# Shaping a minibinder to a winged helix-turn-helix regulator

The surface covered on this target, a winged helix-turn-helix transcriptional regulator from a Verrucomicrobiota bacterium, combines a helix with neighboring strands and loops. The binder was a helical protein of 90 residues.

Target sequence: MNLLLNSDLTTRGLPKPTDPSSGCDLGCKEKLFGNLADRARLRILETLCEGAKTVEQVATATGLTLASVSVELERLVDCGCVRPKRTLHSLFYLLNTPRFLELEAVADEFLAASFKAPEMPRYD

Starting binder: MEEIIELIINLKREALRILKRAAEREGDDRIERPIFLLDILMMEAERKFEELRRGENEEETEREIIIDIMGFARLYDRARELLRRIRRNQ

Backbone model:
């Protein structure tokens, strides 16, 4: 299961943990982090950590317009970060994997350890 | 400006009806999600149009409707392109 990766890696299933710096692994990581390097997409993903949500619920939680949320959610579906779930009357979006919470936690640890320069407000 | 916005909303509503009819012929679940989103955006634009008719925050409401119309257009184009690809794979 490739949780934060897009379709380029789904064909293999289980990644090996030990390959250092292969060109394919680095390129896939670059794509993943590039897809995550967007404030609106990160806000949407963080909202989905609370559970599955409709477009309206995401818009309310993020303060983004329904139009913007709709476009970004479909982009997140295309890249594999989010999956849709239809019920009889509703369309929900949910994280493709719960491990996004772990990624956020590690990022927080990096920021806390690496950025001890408090005069710079860069904790986005 | 109100009359122009109403005309655009009516045209987009009809375009959505045509897209839905075309999508039903294909029976592919991949097109159903964009259509559902387009329905949501249409309802939101219609709700804001009613606010505009009441004169509530006219300038802000007009701007928001224009944003919704532009977002609808992007998702509509995406849905049409997806439908074309589905047809080619038939």
């Amino acid at each position: 299961m490739n949780l934060l990766l897009n379709s380029d890696l789904t064909t293999r299933g289980l990644p090996k943990p030990t390959d250092p710096s292969s060109g394919c692994d680095l390129g896939c990581k670059e794509k993943l982090f590039g897809n995550l390097a967007d404030r609106a997409r990160l806000r949407i993903l963080e909202t989905l950590c609370e559970g599955a949500k409709t477009v309206e619920q995401v818009a309310t939680a993020t303060g983004l317009t329904l139009a913007s949320v709709s476009v970004e959610l479909e982009r997140l579906v295309d890249c594999g970060c989010v999956r849709p779930k239809r019920t009889l009357h509703s369309l929900f979006y949910l994280l493709n994997t719960p491990r996004f919470l772990e990624l956020e936690a590690v990022a927080d640890e990096f920021l806390a350890a690496s950025f001890k320069a408090p005069e710079m407000p860069r904790y986005d | 400006m109100e009359e122009i916005i109403e005309l655009i909303i009516n045209l987009k509503r009809e375009a959505l009806r045509i897209l839905k009819r075309a999508a039903e012929r294909e029976g592919d679940d991949r097109i159903e999600r964009p259509i559902f989103l387009l329905d949501i955006l249409m309802m939101e634009a219609e709700r804001k149009f009613e606010e505009l008719r009441r004169g509530e925050n006219e300038e802000e409401t007009e701007r928001e409707i224009i944003i919704d119309i532009m977002g609808f257009a992007r998702l509509y184009d995406r849905a049409r392109e997806l439908l074309r690809r589905i047809r080619r794979n038939q």

The target helix ran from small and nonpolar residues (L66, A67, S70, V71) to charged ones (E74, R75, D78), while the strands presented P84, R86, L91 and Y93. The binder's second and third helices lay across this surface.

All structures and binding outcomes here were computed, and none came from an assay. Each variant was compared with the best design so far, the reference, and its substitutions were kept only if it replaced that reference.

## 1. R25P and D68N

Binder R25, in the first helix, had no steady target contact, and D68, in the third, grazed target A67. The pair was predicted to boost binding and became the reference. The new residues' contacts were unchanged, though binder L75 now met target S70 and binder R74 approached the like-charged target R75. These shifts offered no clear explanation.

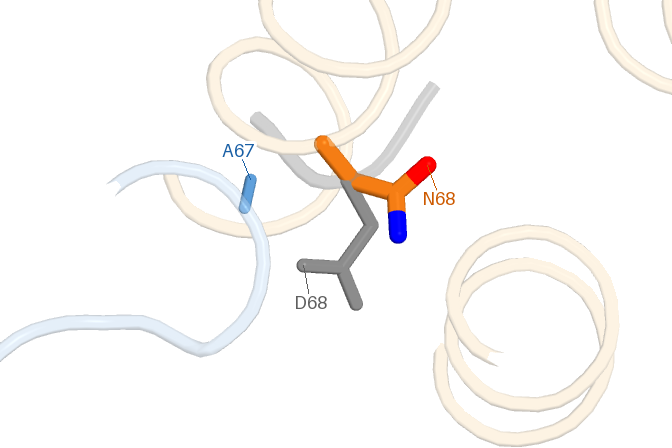
D68N near target A67, with the old side chain gray, the new one orange and target residues blue. Each close-up shows one of several predicted models, with close polar atoms joined by dashes; only those that persist from model to model count as bonds in the text.

## 2. R33L and E44R

In the binder's second helix, R33 formed a salt bridge with target E74 and lay against P84, L91 and Y93, while E44 touched target L66. Predicted binding diminished sharply, and the complex could not be modelled reliably. Leucine cannot form that bridge, a plausible cause, although the charge reversal at 44 may also have mattered.

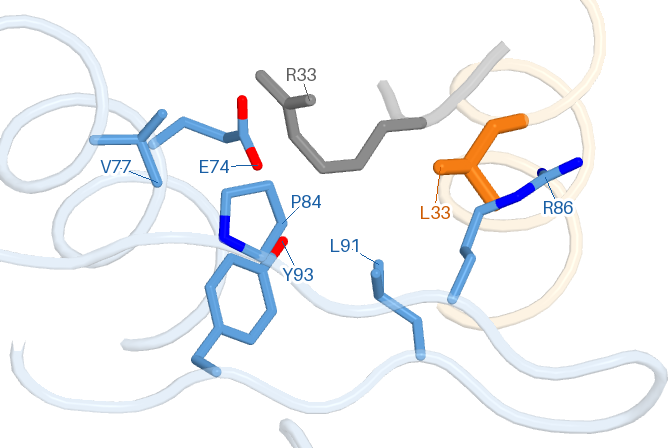
R33L overlaid on the reference pose, near target E74, P84, L91 and Y93.

## 3. L37A and L41I

Binder L37 nestled among target V55, S70, E74 and L91, and L41, a turn along, covered target L66 and A67. Changing both was predicted to diminish binding greatly and left the pose uncertain. Alanine probably left a gap, and isoleucine, branching nearer the backbone, may have fitted poorly.

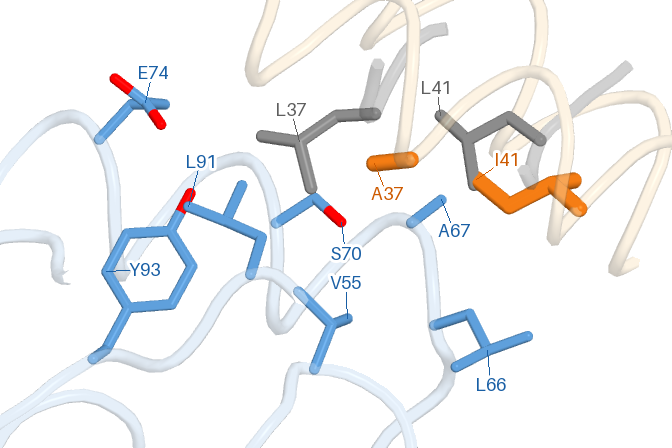
L37A and L41I near target V55, L66, A67, S70 and L91.

## 4. D29E, L41W and L75V

Binder D29 paired with target R86, L41 covered target L66 and A67, and third-helix L75 rested on target S70, V71 and E74. This combination severely diminished predicted binding, with no dependable pose. Tryptophan may have crowded the target helix, or valine may have fallen short of it.

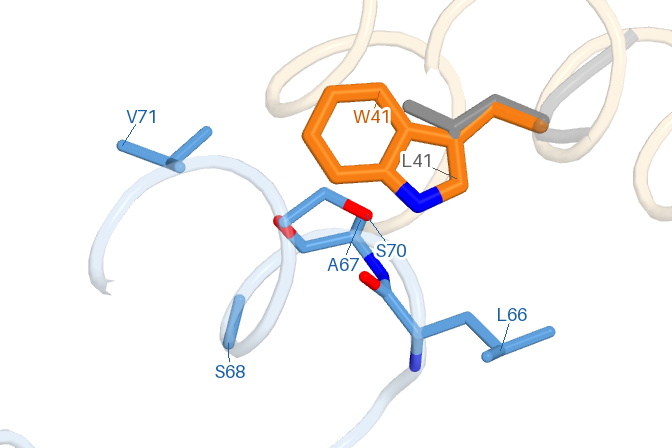
L41W overlaid on the reference pose, beside target L66, A67 and S70.

## 5. R33Q and L37M

Binder R33 and L37 both touched target E74 and L91, the arginine also making its salt bridge. Binding was predicted to diminish steeply, and no convincing arrangement emerged. Glutamine is polar but uncharged and methionine more flexible than leucine, so either could have loosened this shared patch.

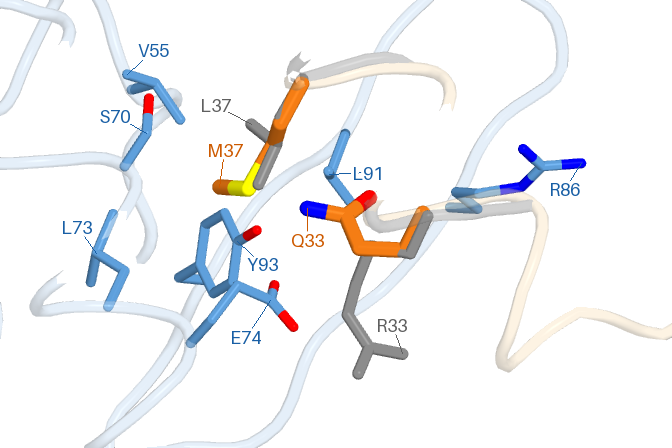
R33Q and L37M overlaid on the reference pose, near target E74, L91 and Y93.

## 6. E44D, I67E and R74E

Binder E44 touched target L66. In the third helix, I67 leaned on target T65, and R74 lay on target V71, close to the positive R75. Together the substitutions were predicted to boost binding, and all were carried forward.

Binder D44 still touched L66, E67 added a hydrogen bond to T65, and binder E74 kept the V71 contact while forming a salt bridge with R75. Binder L37 and L75 lost some packing. Turning repulsion into attraction and adding a hydrogen bond probably outweighed that loss, though no substitution was tested alone.

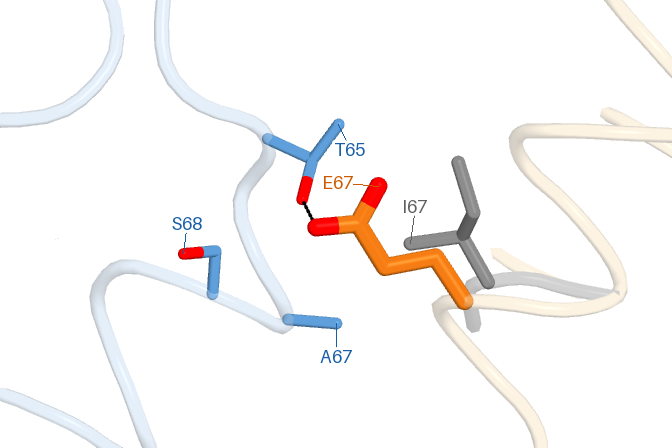
I67E beside target T65, A67 and S68.

## 7. F36Y and L37M

In the reference, binder F36 lay against target R86 and L91, and L37 against target E74 and L91. The prediction was for much diminished binding. Y36 kept only L91, while M37 reached target V55, S70, L91 and Y93 but left E74. Methionine's wider reach brought no net benefit, and the contacts did not explain so large a drop.

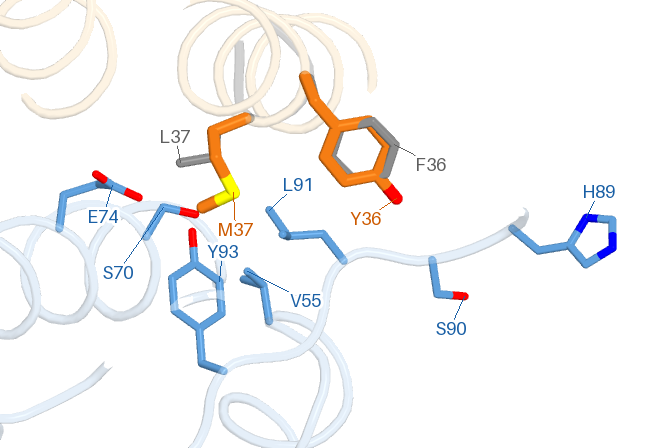
F36Y and L37M near target V55, S70, L91 and Y93.

## 8. E32Q and L75A

Binder E32 made a salt bridge with target R86, and L75 sat on target V71 and E74. Computed binding diminished markedly. Q32 only brushed R86, although binder D29 took over the bridge. A75 lost steady contact, and binder L41 slid from target L66 to S70. Since R86 still had a partner, the missing leucine seemed the likelier cause.

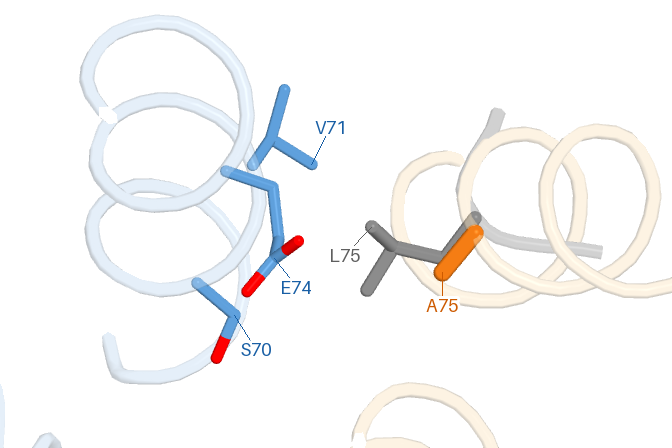
L75A opposite target S70, V71 and E74.

## 9. E67K and R78E

Binder E67 hydrogen-bonded to target T65, while binder R78 touched target E74 and bridged to D78, near the like-charged R75. Reversing both charges was predicted to diminish binding drastically, leaving the binder without a reliable placement. Lysine cannot accept a hydrogen bond from threonine, and the new glutamate would face two acidic residues.

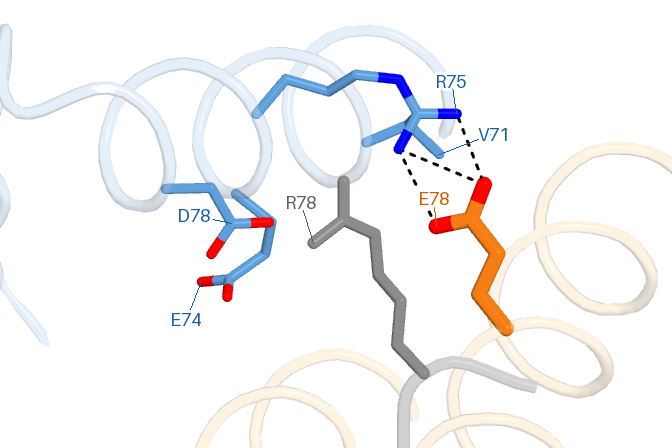
R78E near target E74, R75 and D78.

## 10. R33M, F36I and L37F

Binder R33 bridged to target E74 and touched P84, F36 met target R86, and L37 met target E74. All three shared target L91. The variant showed greatly diminished binding in the prediction.

M33 lay on target V77, P84 and Y93, and F37 on S70, L73, E74 and Y93, leaving only I36 of the three on L91. Binder R78 traded its bridge to target D78 for a hydrogen bond to the V71 backbone. The new packing apparently could not replace the lost charge pairs and original fit.

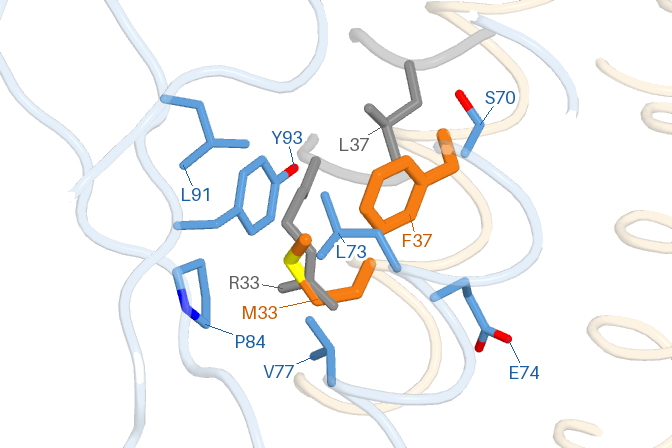
R33M and L37F among target L73, E74, V77, P84 and Y93.

## 11. P34K

Binder P34, in the second helix, made no lasting contact with the target. Lysine there was predicted to boost binding, giving a new reference. K34 formed a salt bridge with target E74, alongside R33, and binder L37 and L75 regained target S70. The added charge pair was the likely reason, and removing a proline may also have steadied the helix.

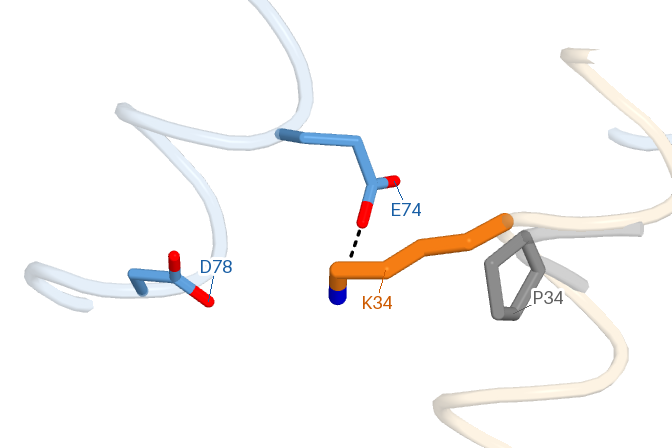
P34K near target E74 and D78.

## 12. E32D, L37K and G71P

Binder E32 paired with target R86, L37 lay on target S70, E74 and L91, and binder G71 skimmed target A67 and V71. Predicted binding was heavily diminished, and no trustworthy pose remained. Lysine would bring charge into a partly nonpolar site, and proline could kink the third helix.

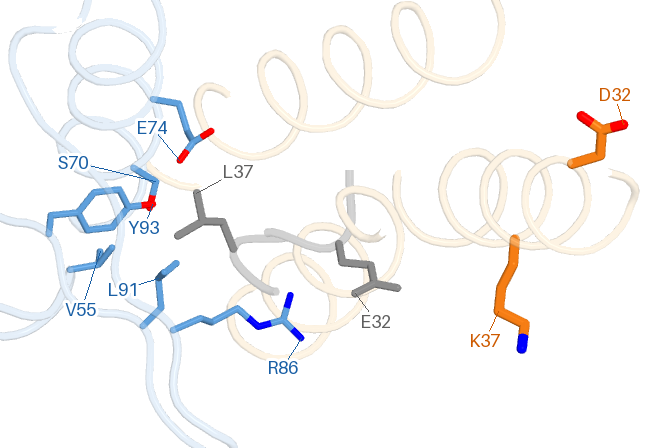
L37K and E32D overlaid on the reference pose, near target S70, E74, R86 and L91.

## 13. K34N, F36E and D44F

Binder K34 bridged to target E74, F36 covered target S90 and L91, and D44 touched target L66. These changes were predicted to diminish binding substantially. N34 made only a hydrogen bond to E74, and F44 stayed on L66. E36 paired with target R86, but binder E32 lost that bridge and L37 left L91. Weaker pairing with E74 and poorer nonpolar cover of L91 may both have contributed.

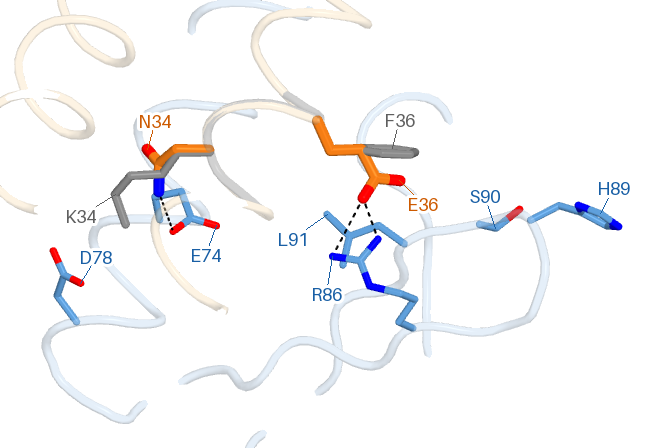
F36E and K34N near target E74, R86 and L91.

## 14. E32D

This time binder E32, the partner of target R86, was shortened on its own. Predicted binding was essentially unchanged, and the reference stayed. D32 scarcely reached R86, which binder F36 now touched. The bridge therefore appeared dispensable, pointing to L37K or G71P as the problem in variant 12.

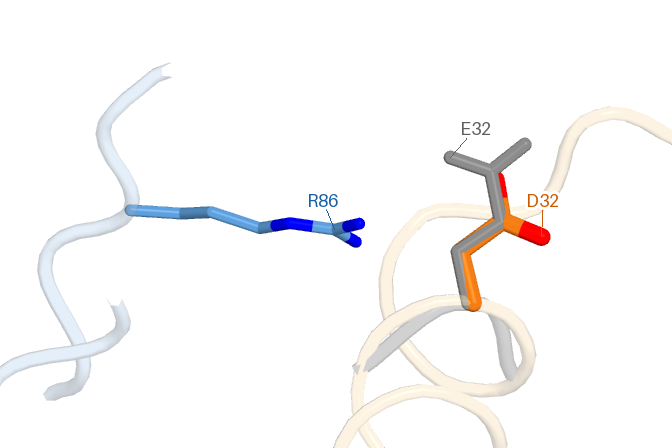
E32D beside target R86.

## 15. L41Y and E67L

Binder L41 covered target L66 and A67, and E67 hydrogen-bonded to target T65. Modelled binding diminished sharply, with the pose left unresolved. Leucine could not keep the hydrogen bond, but the earlier I67 had managed without it, so tyrosine's bulk was the stronger suspect.

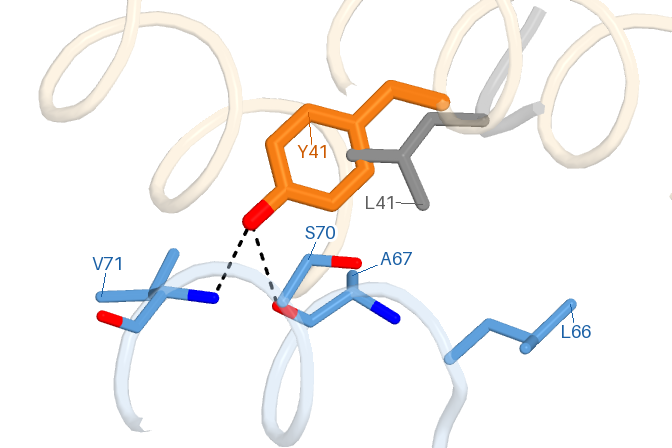
L41Y against target L66, A67, S70 and V71.

## 16. F36I

Binder F36 rested on target S90 and L91. Isoleucine made little difference to predicted binding and was not kept. I36 touched target R86 and L91, and binder R33 gained target Y93. An aromatic ring thus seemed unnecessary here, and the drop in variant 10 more likely came from positions 33 and 37.

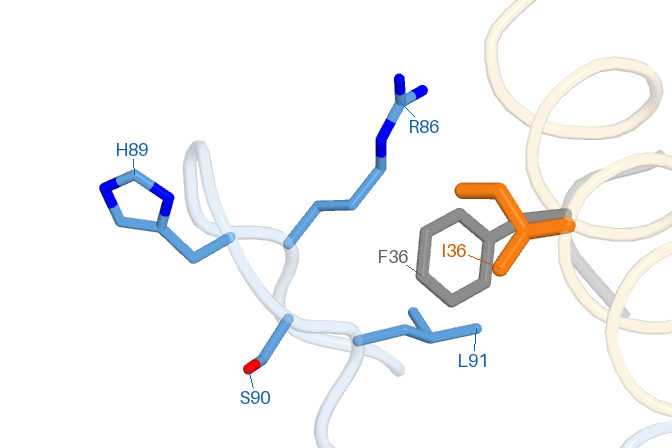
F36I near target R86, S90 and L91.

## 17. I8M, L52V and Y76H

Binder I8, L52 and Y76, one in each helix, had no steady target contacts. Binding was predicted to stay about level, so the reference stood. The replacements made no steady contacts either, which probably explained the tolerance.

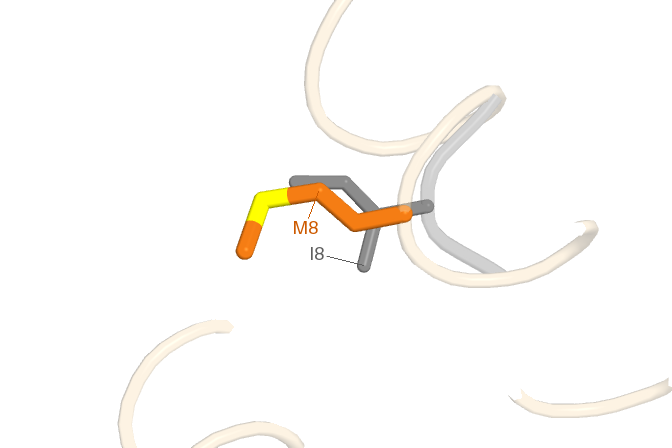
I8M, with no target residue close enough to be drawn.

## The resulting design

Variant 11 was the best overall, carrying R25P, P34K, E44D, I67E, D68N and R74E. It was predicted to bind far better than the starting design, with a confidently modelled interface.

Final binder: MEEIIELIINLKREALRILKRAAEPEGDDRIERKIFLLDILMMDAERKFEELRRGENEEETEREIIENIMGFAELYDRARELLRRIRRNQ

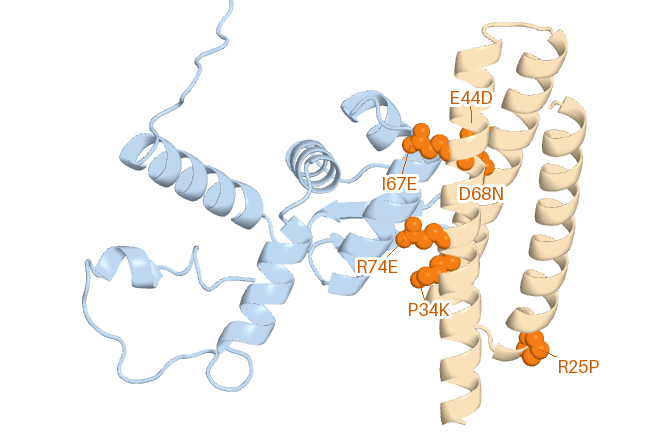
The final complex, with the target pale blue, the binder pale orange and side chains that differ from the start as orange spheres.

## What this target wants

The predictions favored a leucine center bordered by matched charges. Binder L37 lay on target S70, E74 and L91, L41 on L66 and A67, and L75 on S70, V71 and E74. Every variant altering one of these leucines fared much worse, though always with other substitutions present. Position 36 accepted either phenylalanine or isoleucine against target L91.

Around that center, the models favored arginine at binder 33 and lysine at 34, both facing target E74, with the lysine's benefit shown in isolation. They also favored glutamate at binder 74 opposite target R75 and at 67 beside target T65, which arrived together with D44. The bridge from binder E32 to target R86 looked optional.

The changes to avoid, on these predictions, were resizing or charging the leucine positions, removing the positive charges near target E74, and probably placing an acid at binder 78 or a proline at binder 71.